# Fitting a minibinder to the helices of a Rhizoctonia solani protein

A binder at this site had to cover greasy helical surfaces while accommodating the charged side chains and exposed backbone around them. Burying hydrocarbon is generally favorable, but burying a polar group without a partner is costly. The target was a mixed lineage kinase domain-containing protein from Rhizoctonia solani, possibly a single domain of it.

Target sequence: MDLGVPNEILGIVVAAARDIHKRSQDISVHRRQCTQMAQRCAELVNSLREQEDALENAKLREAVDELEGVLLKIRKKVFEWADLGRVKSFMRQEQVADDIDTFNGLLDTHINKFQILTSIELNRQQRKMDLYRQNDQEEMKEMLHKIIRSVDDLATAVGMRDDVPKLMQTIQEELKGEQPDTEKYQALRGGLDTLHVKTGILPPLTDRMIPNIWTRGNVH

Starting minibinder, 89 residues: SKKREVALKVAKFMRDIDPEDKKDYEEIIKELENPNISPSNIRFLGKEVFNMAIILYAFLKEDGTSSEIIKNRIELAELIKELEKELQQ

A model of the two together, with the target as the first chain:
Amino acid sequence: MDLGVPNEILGIVVAAARDIHKRSQDISVHRRQCTQMAQRCAELVNSLREQEDALENAKLREAVDELEGVLLKIRKKVFEWADLGRVKSFMRQEQVADDIDTFNGLLDTHINKFQILTSIELNRQQRKMDLYRQNDQEEMKEMLHKIIRSVDDLATAVGMRDDVPKLMQTIQEELKGEQPDTEKYQALRGGLDTLHVKTGILPPLTDRMIPNIWTRGNVH
Amino acid sequence: SKKREVALKVAKFMRDIDPEDKKDYEEIIKELENPNISPSNIRFLGKEVFNMAIILYAFLKEDGTSSEIIKNRIELAELIKELEKELQQ
């Protein structure tokens, strides 16, 4: 729907919603969710505009002021995500998804507090978000599987022999015959550990990547 | 340090072959080139470069099979191995 040129109070939230929508199209991960969240923002602004004459001035100002606060937080993050390249976006994709969930929760709280949408309208938005979340999660799972297979290729790409899995198996059999405190045992164990990293016989990539990149805490 | 030197080498190679992500690589390069960088920050950024390199390697595999892409994947794989060795220390 046309957001138009509203009065001064609504102009700020209209501009914020438009900025969020424009930049949401530029993100490299979770784009379906982010674009749908941007659509939710636009629908909230439009609903406030439709209720402008029905709300008392003080209540309208409170609703718009609170929505502005939420939209500015969303805009800041969407701009940050849109500025990331595809590689760094994927590194941060779990945090992006978590932030979208948080923002949708803030939007839900605002909608309920000010009765901006009917239950039917809110349920429709939530069903769309669930669908797009599922589709984006499937896309991320597919990319993760591709990365795992690419790690398996690294040994081949550096010119290692085709028999790396056989070499690992041979080392494992030799370890069965060695006492753990010998130099031979330690050398064999060290070689096996190196090959585990390169071959994909290890746990899923998210468990093998250095945790501070994929987890909360030090990366944000 | 050797860890810092190798992390820079990898980050600079990624910048050169993947201009689409250039800004992100240049930010890490700038931090690693800071003469006052701490050993713990070198290790942290080295891990970040390592994970970016693994992801870029996978994206290059998806980008195609041209001789240039294959050459870049092979060189990146060797750089990943070199950085992994330094991070295990």
């Amino acid at each position: 729907m046309d957001l138009g040129v509203p009065n001064e109070i609504l102009g700020i939230v209209v501009a914020a919603a438009r900025d969020i929508h424009k930049r949401s199209q530029d993100i490299s991960v979770h784009r379906r969710q982010c674009t749908q969240m941007a659509q939710r923002c636009a629908e909230l602004v439009n609903s406030l505009r439709e209720q402008e004459d029905a709300l008392e001035n003080a209540k309208l100002r409170e609703a718009v002021d609170e929505l502005e606060g939420v939209l500015l937080k969303i805009r800041k993050k969407v701009f940050e995500w849109a500025d990331l390249g595809r590689v760094k976006s994927f590194m941060r994709q779990e945090q992006v998804a978590d932030d979208i969930d948080t923002f949708n929760g803030l939007l839900d709280t605002h909608i309920n507090k000010f009765q901006i949408l009917t239950s039917i309208e809110l349920n429709r938005q939530q069903r769309k978000m669930d669908l797009y979340r599922q589709n984006d999660q499937e896309e991320m799972k597919e990319m993760l599987h591709k990365i795992i297979r690419s790690v398996d290729d690294l040994a081949t790409a550096v010119g290692m022999r085709d028999d790396v899995p056989k070499l690992m198996q041979t080392i494992q059999e030799e370890l069965k015959g060695e006492q753990p405190d010998t130099e031979k045992y330690q050398a064999l164990r060290g070689g096996l550990d190196t090959l585990h990293v390169k071959t994909g016989i290890l746990p899923p990539l998210t468990d093998r990547m250095i945790p501070n990149i994929w987890t909360r805490g030090n990366v944000h | 340090s050797k860890k810092r030197e190798v992390a820079l080498k990898v980050a600079k190679f990624m910048r050169d072959i993947d201009p689409e992500d250039k800004k992100d690589y240049e930010e890490i390069i700038k931090e690693l080139e800071n003469p006052n960088i701490s050993p713990s920050n070198i290790r942290f950024l080295g891990k970040e470069v390592f994970n970016m390199a693994i992801i870029l390697y996978a994206f290059l595999k998806e980008d195609g099979t041209s001789s240039e892409i294959i050459k870049n994947r092979i060189e990146l794989a060797e750089l990943i191995k070199e950085l992994e060795k330094e991070l295990q220390q």

All structures and binding outcomes here were computational predictions, untested by experiment. Each round mutated the incumbent, the best design so far, and was compared with it. Mutations always refer to the binder, while three-letter names refer to the target unless marked otherwise.

## The third helix and the loop facing Arg86

Round 1 changed glutamate 48 to asparagine and phenylalanine 59 to alanine. The glutamate had packed on Met91 and formed a salt bridge with Arg92, and the ring had rested on Arg86 and Val87. Predicted binding was weaker. The pose shifted, the asparagine only grazed His220, and the alanine kept Arg86 but lost Val87. Either the lost charge pair or the reduced packing could have been responsible.

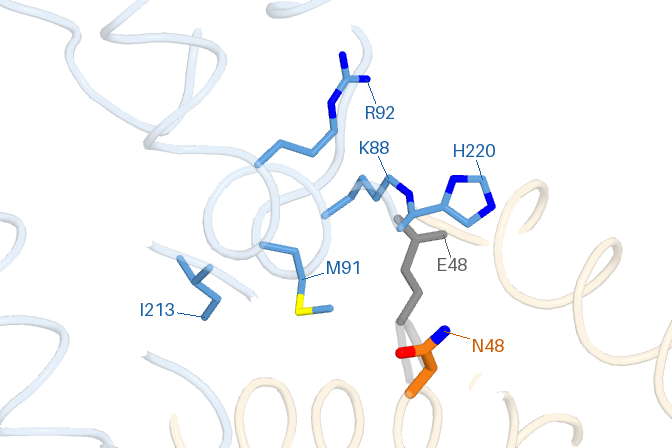
Glutamate 48 to asparagine near Met91, Arg92 and His220, with the old side chain gray, the new one orange and target residues blue. In every panel, a dashed line is a polar contact in that particular model; the text follows the consensus of the predictions, so the two can differ.

Round 2 combined lysine 47 to leucine, isoleucine 55 to glutamate, aspartate 63 to glutamate and glutamate 78 to leucine. The isoleucine had nestled against Val87, Phe90, Met91 and Trp214, the aspartate had paired with Arg86, and the others had no steady contact. Predicted binding became much weaker, and no reliable pose emerged. A carboxylate in the oily patch around position 55 was the likeliest cause, though it was not tested alone.

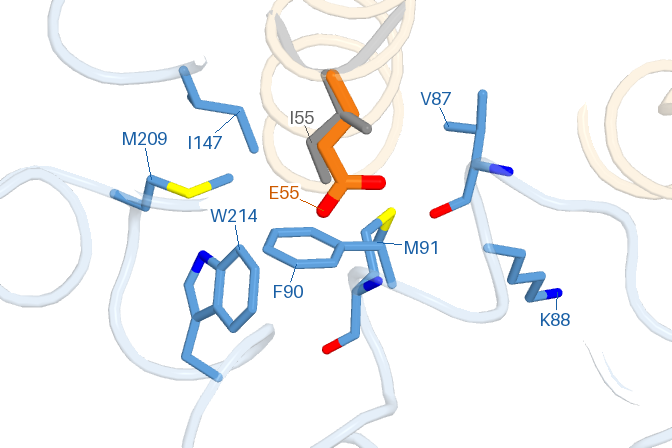
Isoleucine 55 to glutamate, laid onto the earlier pose beside Val87, Phe90, Met91 and Trp214.

In round 3, glutamate 20 to glutamine and lysine 61 to valine altered the salt-bridge partners of Arg86 and Asp153, respectively. Predicted binding was essentially unchanged, and the incumbent stayed. In a shifted pose, the glutamine still lay against Arg86, the valine brushed Ser150 and Asp153, and binder Tyr57 gained contact with Asp153. Those salt bridges seemed dispensable, perhaps because water competes well for exposed charges.

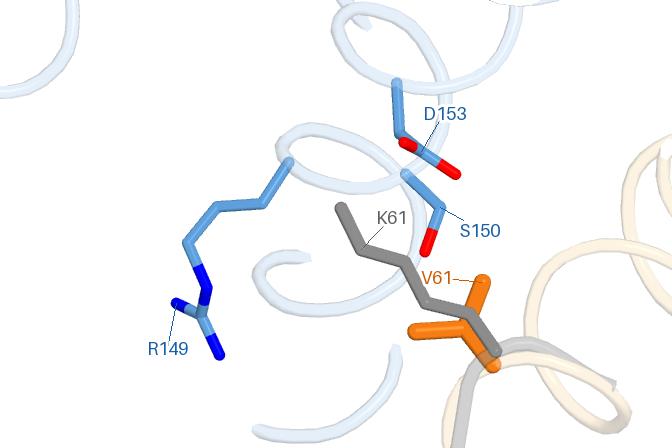
Lysine 61 to valine beside Ser150 and Asp153.

Round 4 took aspartate 21 to tyrosine and tyrosine 57 to asparagine. The aspartate had touched Gly85 and Val87 and bonded to both the backbone and side chain of Arg86, while the tyrosine had covered Ser150 and Leu154. The result was far weaker predicted binding, with no trustworthy placement. A bulky ring may have suited the backbone site poorly, and asparagine would have offered Leu154 little cover.

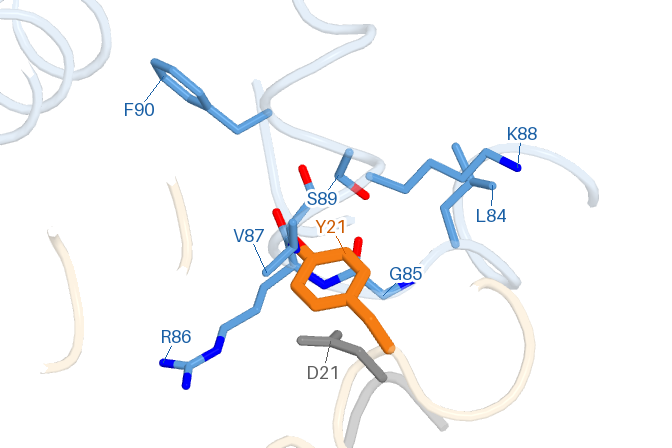
Aspartate 21 to tyrosine, overlaid on the earlier pose near Gly85, Arg86 and Val87.

## The middle of the third helix

Round 5 changed isoleucine 54 to leucine and isoleucine 74 to valine. The former had barely reached Ile147 and Val151, and the latter had no steady contact. Predicted binding grew stronger, making this the incumbent. The leucine packed on Val151 and Ile210, while position 74 stayed clear of the target. The pose shifted, and binder Asp21 traded its Arg86 backbone bond for bonds to Gly85 and Lys88. Leucine's different branching probably fitted the nonpolar surface better.

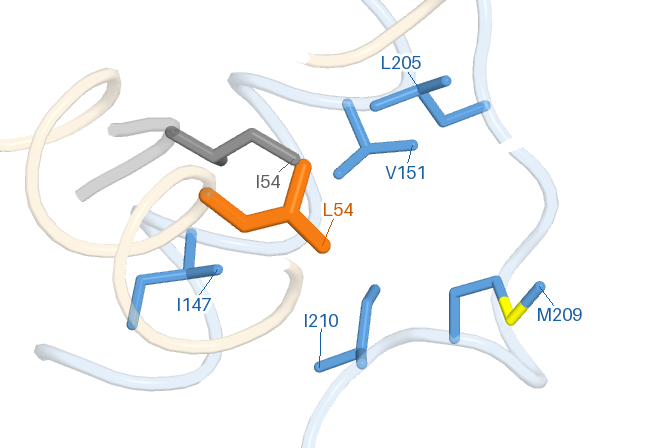
Isoleucine 54 to leucine near Ile147, Val151 and Ile210.

Round 6 tried leucine 54 to arginine with leucine 87 to histidine. These leucines had packed on Val151 and Ile210, and on Met209, respectively. This weakened predicted binding. The arginine retained only Val151, and as the pose moved, both the histidine and binder Phe50 lost Met209. Polar groups were plausibly a poor exchange for hydrocarbon here, especially an unpaired charge at 54.

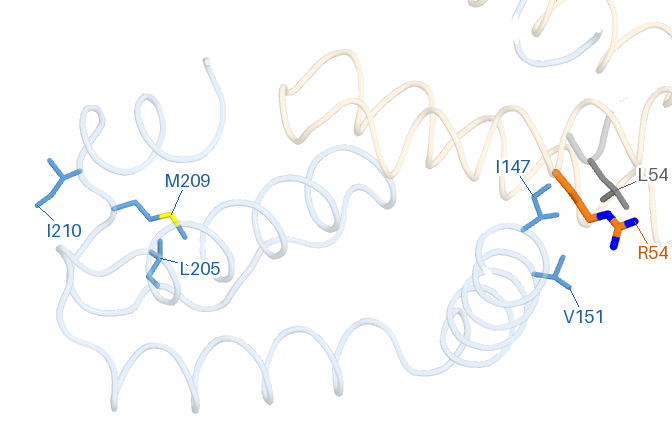
Leucine 54 to arginine near Val151, Met209 and Ile210.

Round 7 brought glutamate 20 to alanine, asparagine 51 to valine, leucine 54 to valine and glutamate 62 to threonine. In order, the old residues had bonded to the Arg86 backbone, touched Met91, packed on Val151 and Ile210, and paired with Lys146. Stronger predicted binding made this the new incumbent.

The binder settled differently, with its Val51 against Met168, Leu188 and Leu192 and its Val54 against Val164. Binder Phe44 gained Lys184 and Tyr185, and binder Glu31 paired with Lys184. The threonine still touched Lys146, while the alanine skimmed the loop around Gly85. Replacing a polar amide with valine probably helped the helix sit on this greasy surface, although no mutation was isolated.

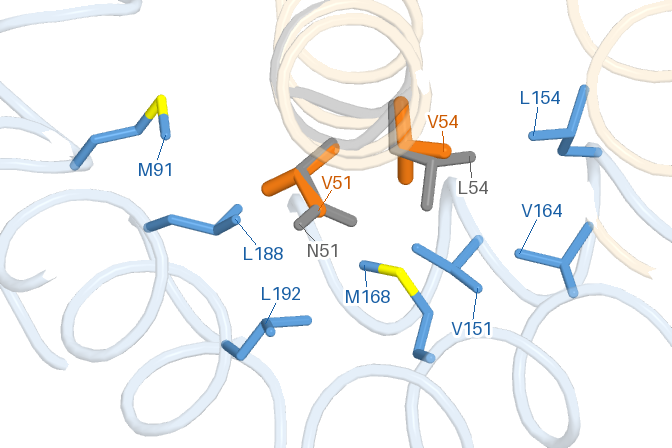
Asparagine 51 to valine and leucine 54 to valine near Val164, Met168, Leu188 and Leu192, with the old binder laid onto the new pose.

## The rim and the fourth helix

Round 8 introduced alanine 20 to glutamate, proline 39 to glutamate, lysine 47 to methionine and glutamate 78 to lysine. The lysine had packed on Ile171 and paired with Glu174. The alanine had skimmed Gly85 and its neighbors, the glutamate had grazed Val158, and the proline had no steady partner. Predicted binding held level, so nothing was kept. Methionine preserved the Ile171 contact, position 20 regained the Arg86 backbone, and positions 39 and 78 made no lasting contact. The charge pair with Glu174 appeared optional.

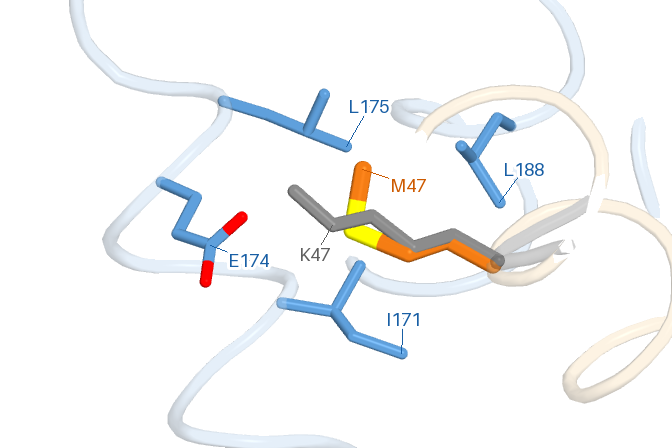
Lysine 47 to methionine beside Ile171 and Glu174.

Round 9 comprised aspartate 24 to serine, tyrosine 25 to glutamine, glutamate 84 to methionine and leucine 87 to proline. The aspartate had rested on Lys88 and the glutamate on Met160 and Leu167, while the tyrosine and leucine had only brushed Val87 and Leu167, respectively. No real change in predicted binding followed, and the incumbent stood. Methionine extended its packing to Asp163 and Val164, but the serine loosened and positions 25 and 87 lost touch. Gains and losses may have cancelled.

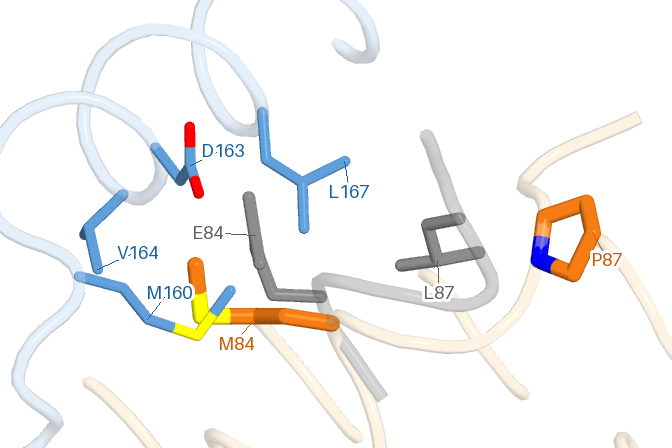
Glutamate 84 to methionine and leucine 87 to proline near Met160, Asp163, Val164 and Leu167.

## The aromatic contacts and the Gly85 loop

Round 10 changed phenylalanine 59, which lay on Arg86, Val87 and Met143, to isoleucine, and glutamine 88, which had no steady contact, to methionine. Predicted binding came out weaker. The isoleucine exchanged Met143 for Phe90, the methionine reached Leu167, and binder Asp21 lost its bond to the Lys88 backbone. That lost bond or isoleucine's branched shape may have mattered, but the contacts gave no clear explanation.

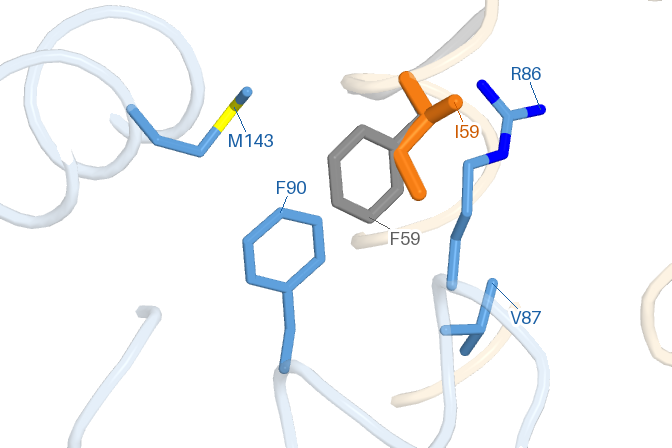
Phenylalanine 59 to isoleucine among Arg86, Val87, Phe90 and Met143.

Round 11 paired glutamate 27 to lysine with phenylalanine 44 to isoleucine. The glutamate had grazed Lys184, and the ring had spanned Lys184, Tyr185 and Leu188. Predicted binding was about the same, and neither was adopted. The lysine brushed Glu183 and the isoleucine kept only Tyr185, suggesting that this edge did not require a full ring.

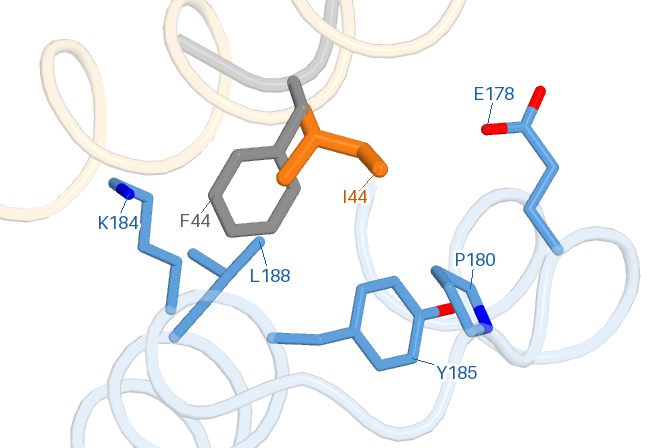
Phenylalanine 44 to isoleucine beside Lys184, Tyr185 and Leu188.

Round 12 tested aspartate 21 to tryptophan and alanine 58 to serine. The aspartate had hydrogen-bonded to the backbone of Gly85, Val87 and Lys88, and the alanine had packed on Ile147. Predicted binding was much weaker, and the complex could not be placed with confidence. Tryptophan could hardly have reproduced a compact carboxylate's bonds, though a hydroxyl against Ile147 may also have hurt.

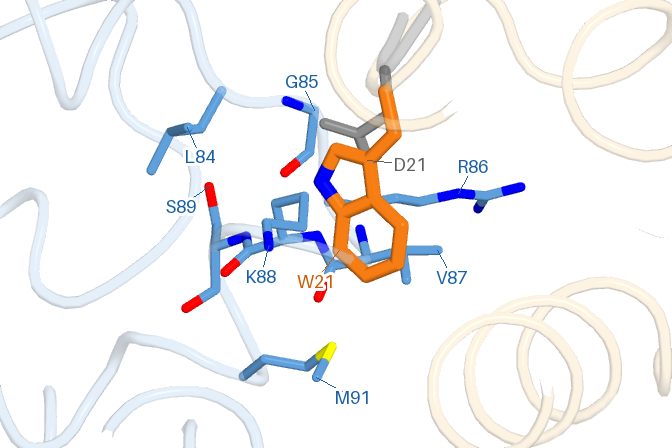
Aspartate 21 to tryptophan, laid onto the earlier pose beside Gly85, Val87 and Lys88.

In round 13, glutamate 48 to phenylalanine accompanied phenylalanine 59 to methionine. The glutamate had by then paired with Lys88, and the ring had touched Arg86, Val87 and Met143. The pair left predicted binding roughly where it was and was set aside. The new ring packed on Met91, Lys184, Ala187 and Leu188, and the methionine kept Arg86 and Val87. Added packing may have offset the lost salt bridge.

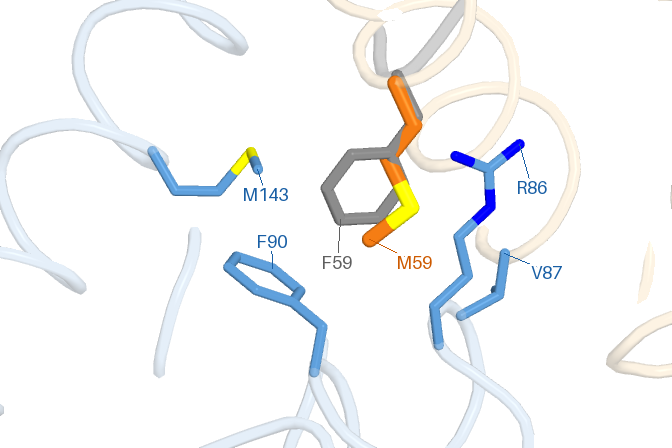
Phenylalanine 59 to methionine near Arg86, Val87 and Met143.

Round 14 changed aspartate 21, bonded to the backbone of Gly85, Val87 and Lys88, to serine, and leucine 56, packed on Val87, to isoleucine. Predicted binding weakened sharply. The isoleucine kept Val87, but the serine bonded only to the Arg86 backbone. Since small and large replacements alike had fared badly, the missing carboxylate was a better explanation than crowding alone, though each had come with another mutation.

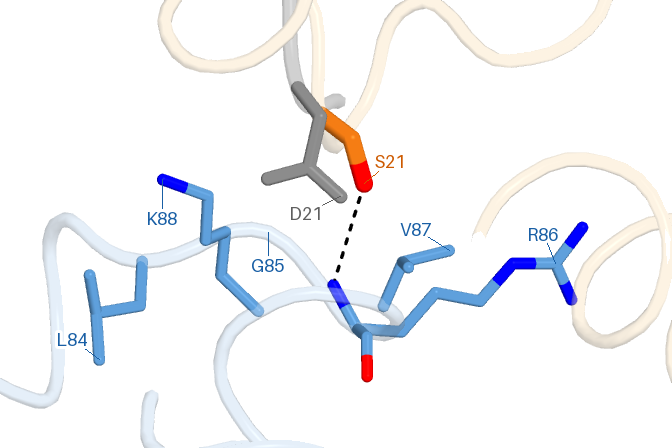
Aspartate 21 to serine beside Gly85, Arg86, Val87 and Lys88.

## The flanks near Met160 and Lys146

Round 15 made the mutations lysine 47 to glutamate and glutamate 84 to valine. The lysine had touched Ile171 and paired with Glu174, and the glutamate had lain on Met160 and Leu167. Predicted binding strengthened, and the variant became the incumbent. Both positions kept their packing partners, although binder Glu47 now sat near the like charge of Glu174. Binder Val54 gained Met168, binder Lys85 gained Met160, and binder Gln88 bonded to Asp163. Valine plausibly suited the greasy patch better than a carboxylate, but methionine there had brought no net gain in round 9, so the cause remained uncertain.

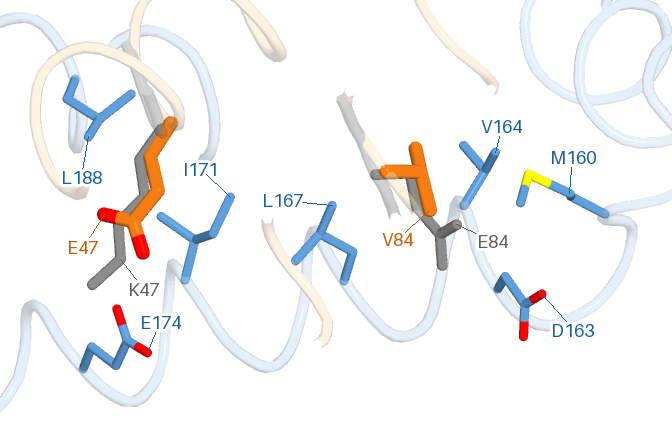
Glutamate 84 to valine and lysine 47 to glutamate near Met160, Leu167, Ile171 and Glu174.

Round 16 took phenylalanine 59 to leucine and threonine 62 to glutamate. The ring had contacted Arg86, Val87, Phe90 and Met143, and the threonine had touched Lys146. Predicted binding barely moved, leaving the incumbent in place. Leucine kept those partners except Met143, which the glutamate picked up along with a salt bridge to Lys146. Leucine seemed an adequate substitute for the ring.

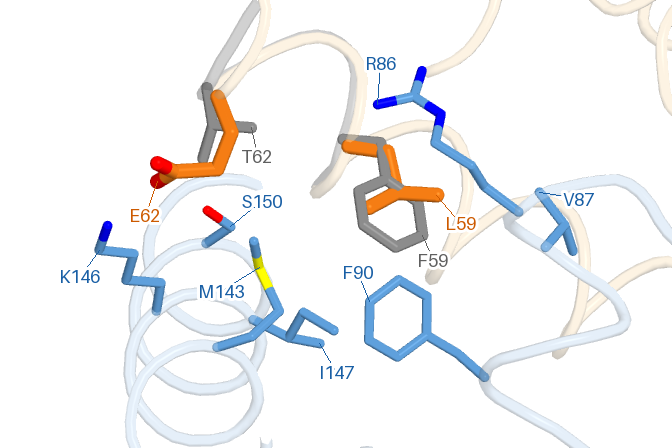
Phenylalanine 59 to leucine and threonine 62 to glutamate near Val87, Phe90, Met143 and Lys146.

Round 17 combined alanine 20 to glutamate with threonine 62 to glutamate, at positions that had skimmed Asp83 and Gly85 and touched Lys146, respectively. There was no appreciable difference in predicted binding, and neither was retained. The bond to the Arg86 backbone and the Lys146 salt bridge both returned, apparently too exposed to add much.

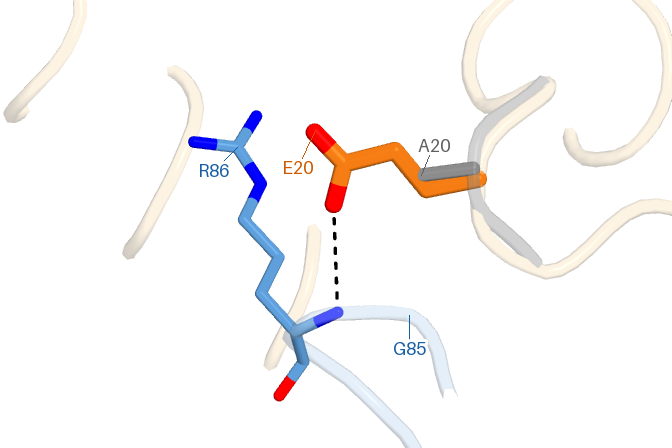
Alanine 20 to glutamate beside Gly85 and Arg86.

Round 18 joined alanine 20 to glutamate and phenylalanine 59 to leucine. The alanine had grazed Asp83 and Gly85, and the ring had covered Arg86, Val87, Phe90 and Met143. Predicted binding remained comparable, so the incumbent stayed. The glutamate only brushed Gly85 and Arg86, and leucine again gave up Met143, suggesting that this contact was not essential.

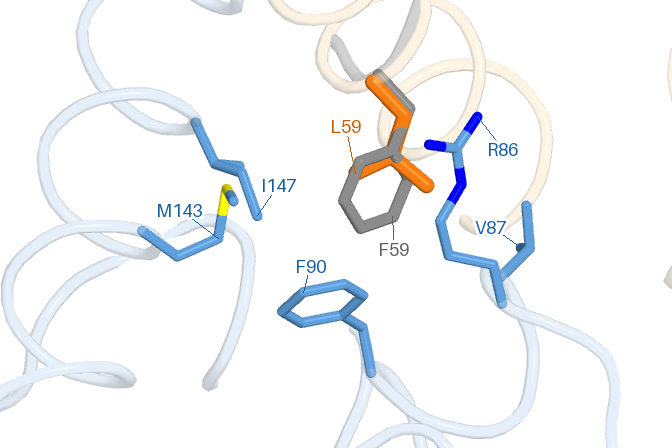
Phenylalanine 59 to leucine among Arg86, Val87, Phe90 and Met143.

## The whole interface

The best design came from round 15, with a confidently modelled interface and far stronger predicted binding than the start. It carried binder residues Ala20, Glu47, Val51, Val54, Thr62, Val74 and Val84.

Final sequence: SKKREVALKVAKFMRDIDPADKKDYEEIIKELENPNISPSNIRFLGEEVFVMAVILYAFLKTDGTSSEIIKNRVELAELIKELVKELQQ

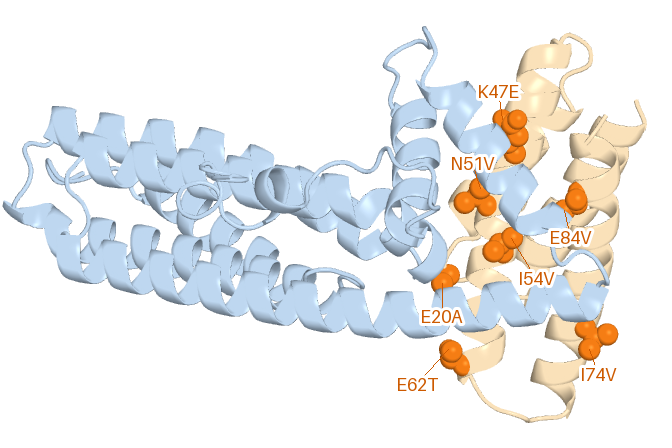
The final complex, with the target pale blue, the binder pale orange and side chains differing from the start as orange spheres.

The predictions favored a nonpolar face on the binder's third helix: valine at 51 against Leu188 and Leu192, a hydrophobic residue at 54 against Leu154 and Met168, and isoleucine at 55 against Val87, Phe90, Met91 and Leu195. Position 59 accepted phenylalanine, leucine or methionine. Binder Tyr57 on Leu154, Ala58 on Ile147 and Val84 on Met160 and Leu167 extended that face. The main polar anchor appeared to be binder Asp21, gripping the backbone from Gly85 to Lys88, whereas salt bridges from positions 20, 47, 61 and 62 were expendable.

Because mutations came in groups, the cautions were inferences too. The predictions argued against replacing the aspartate at 21, putting charge at 54 or 55, and using alanine or isoleucine at 59.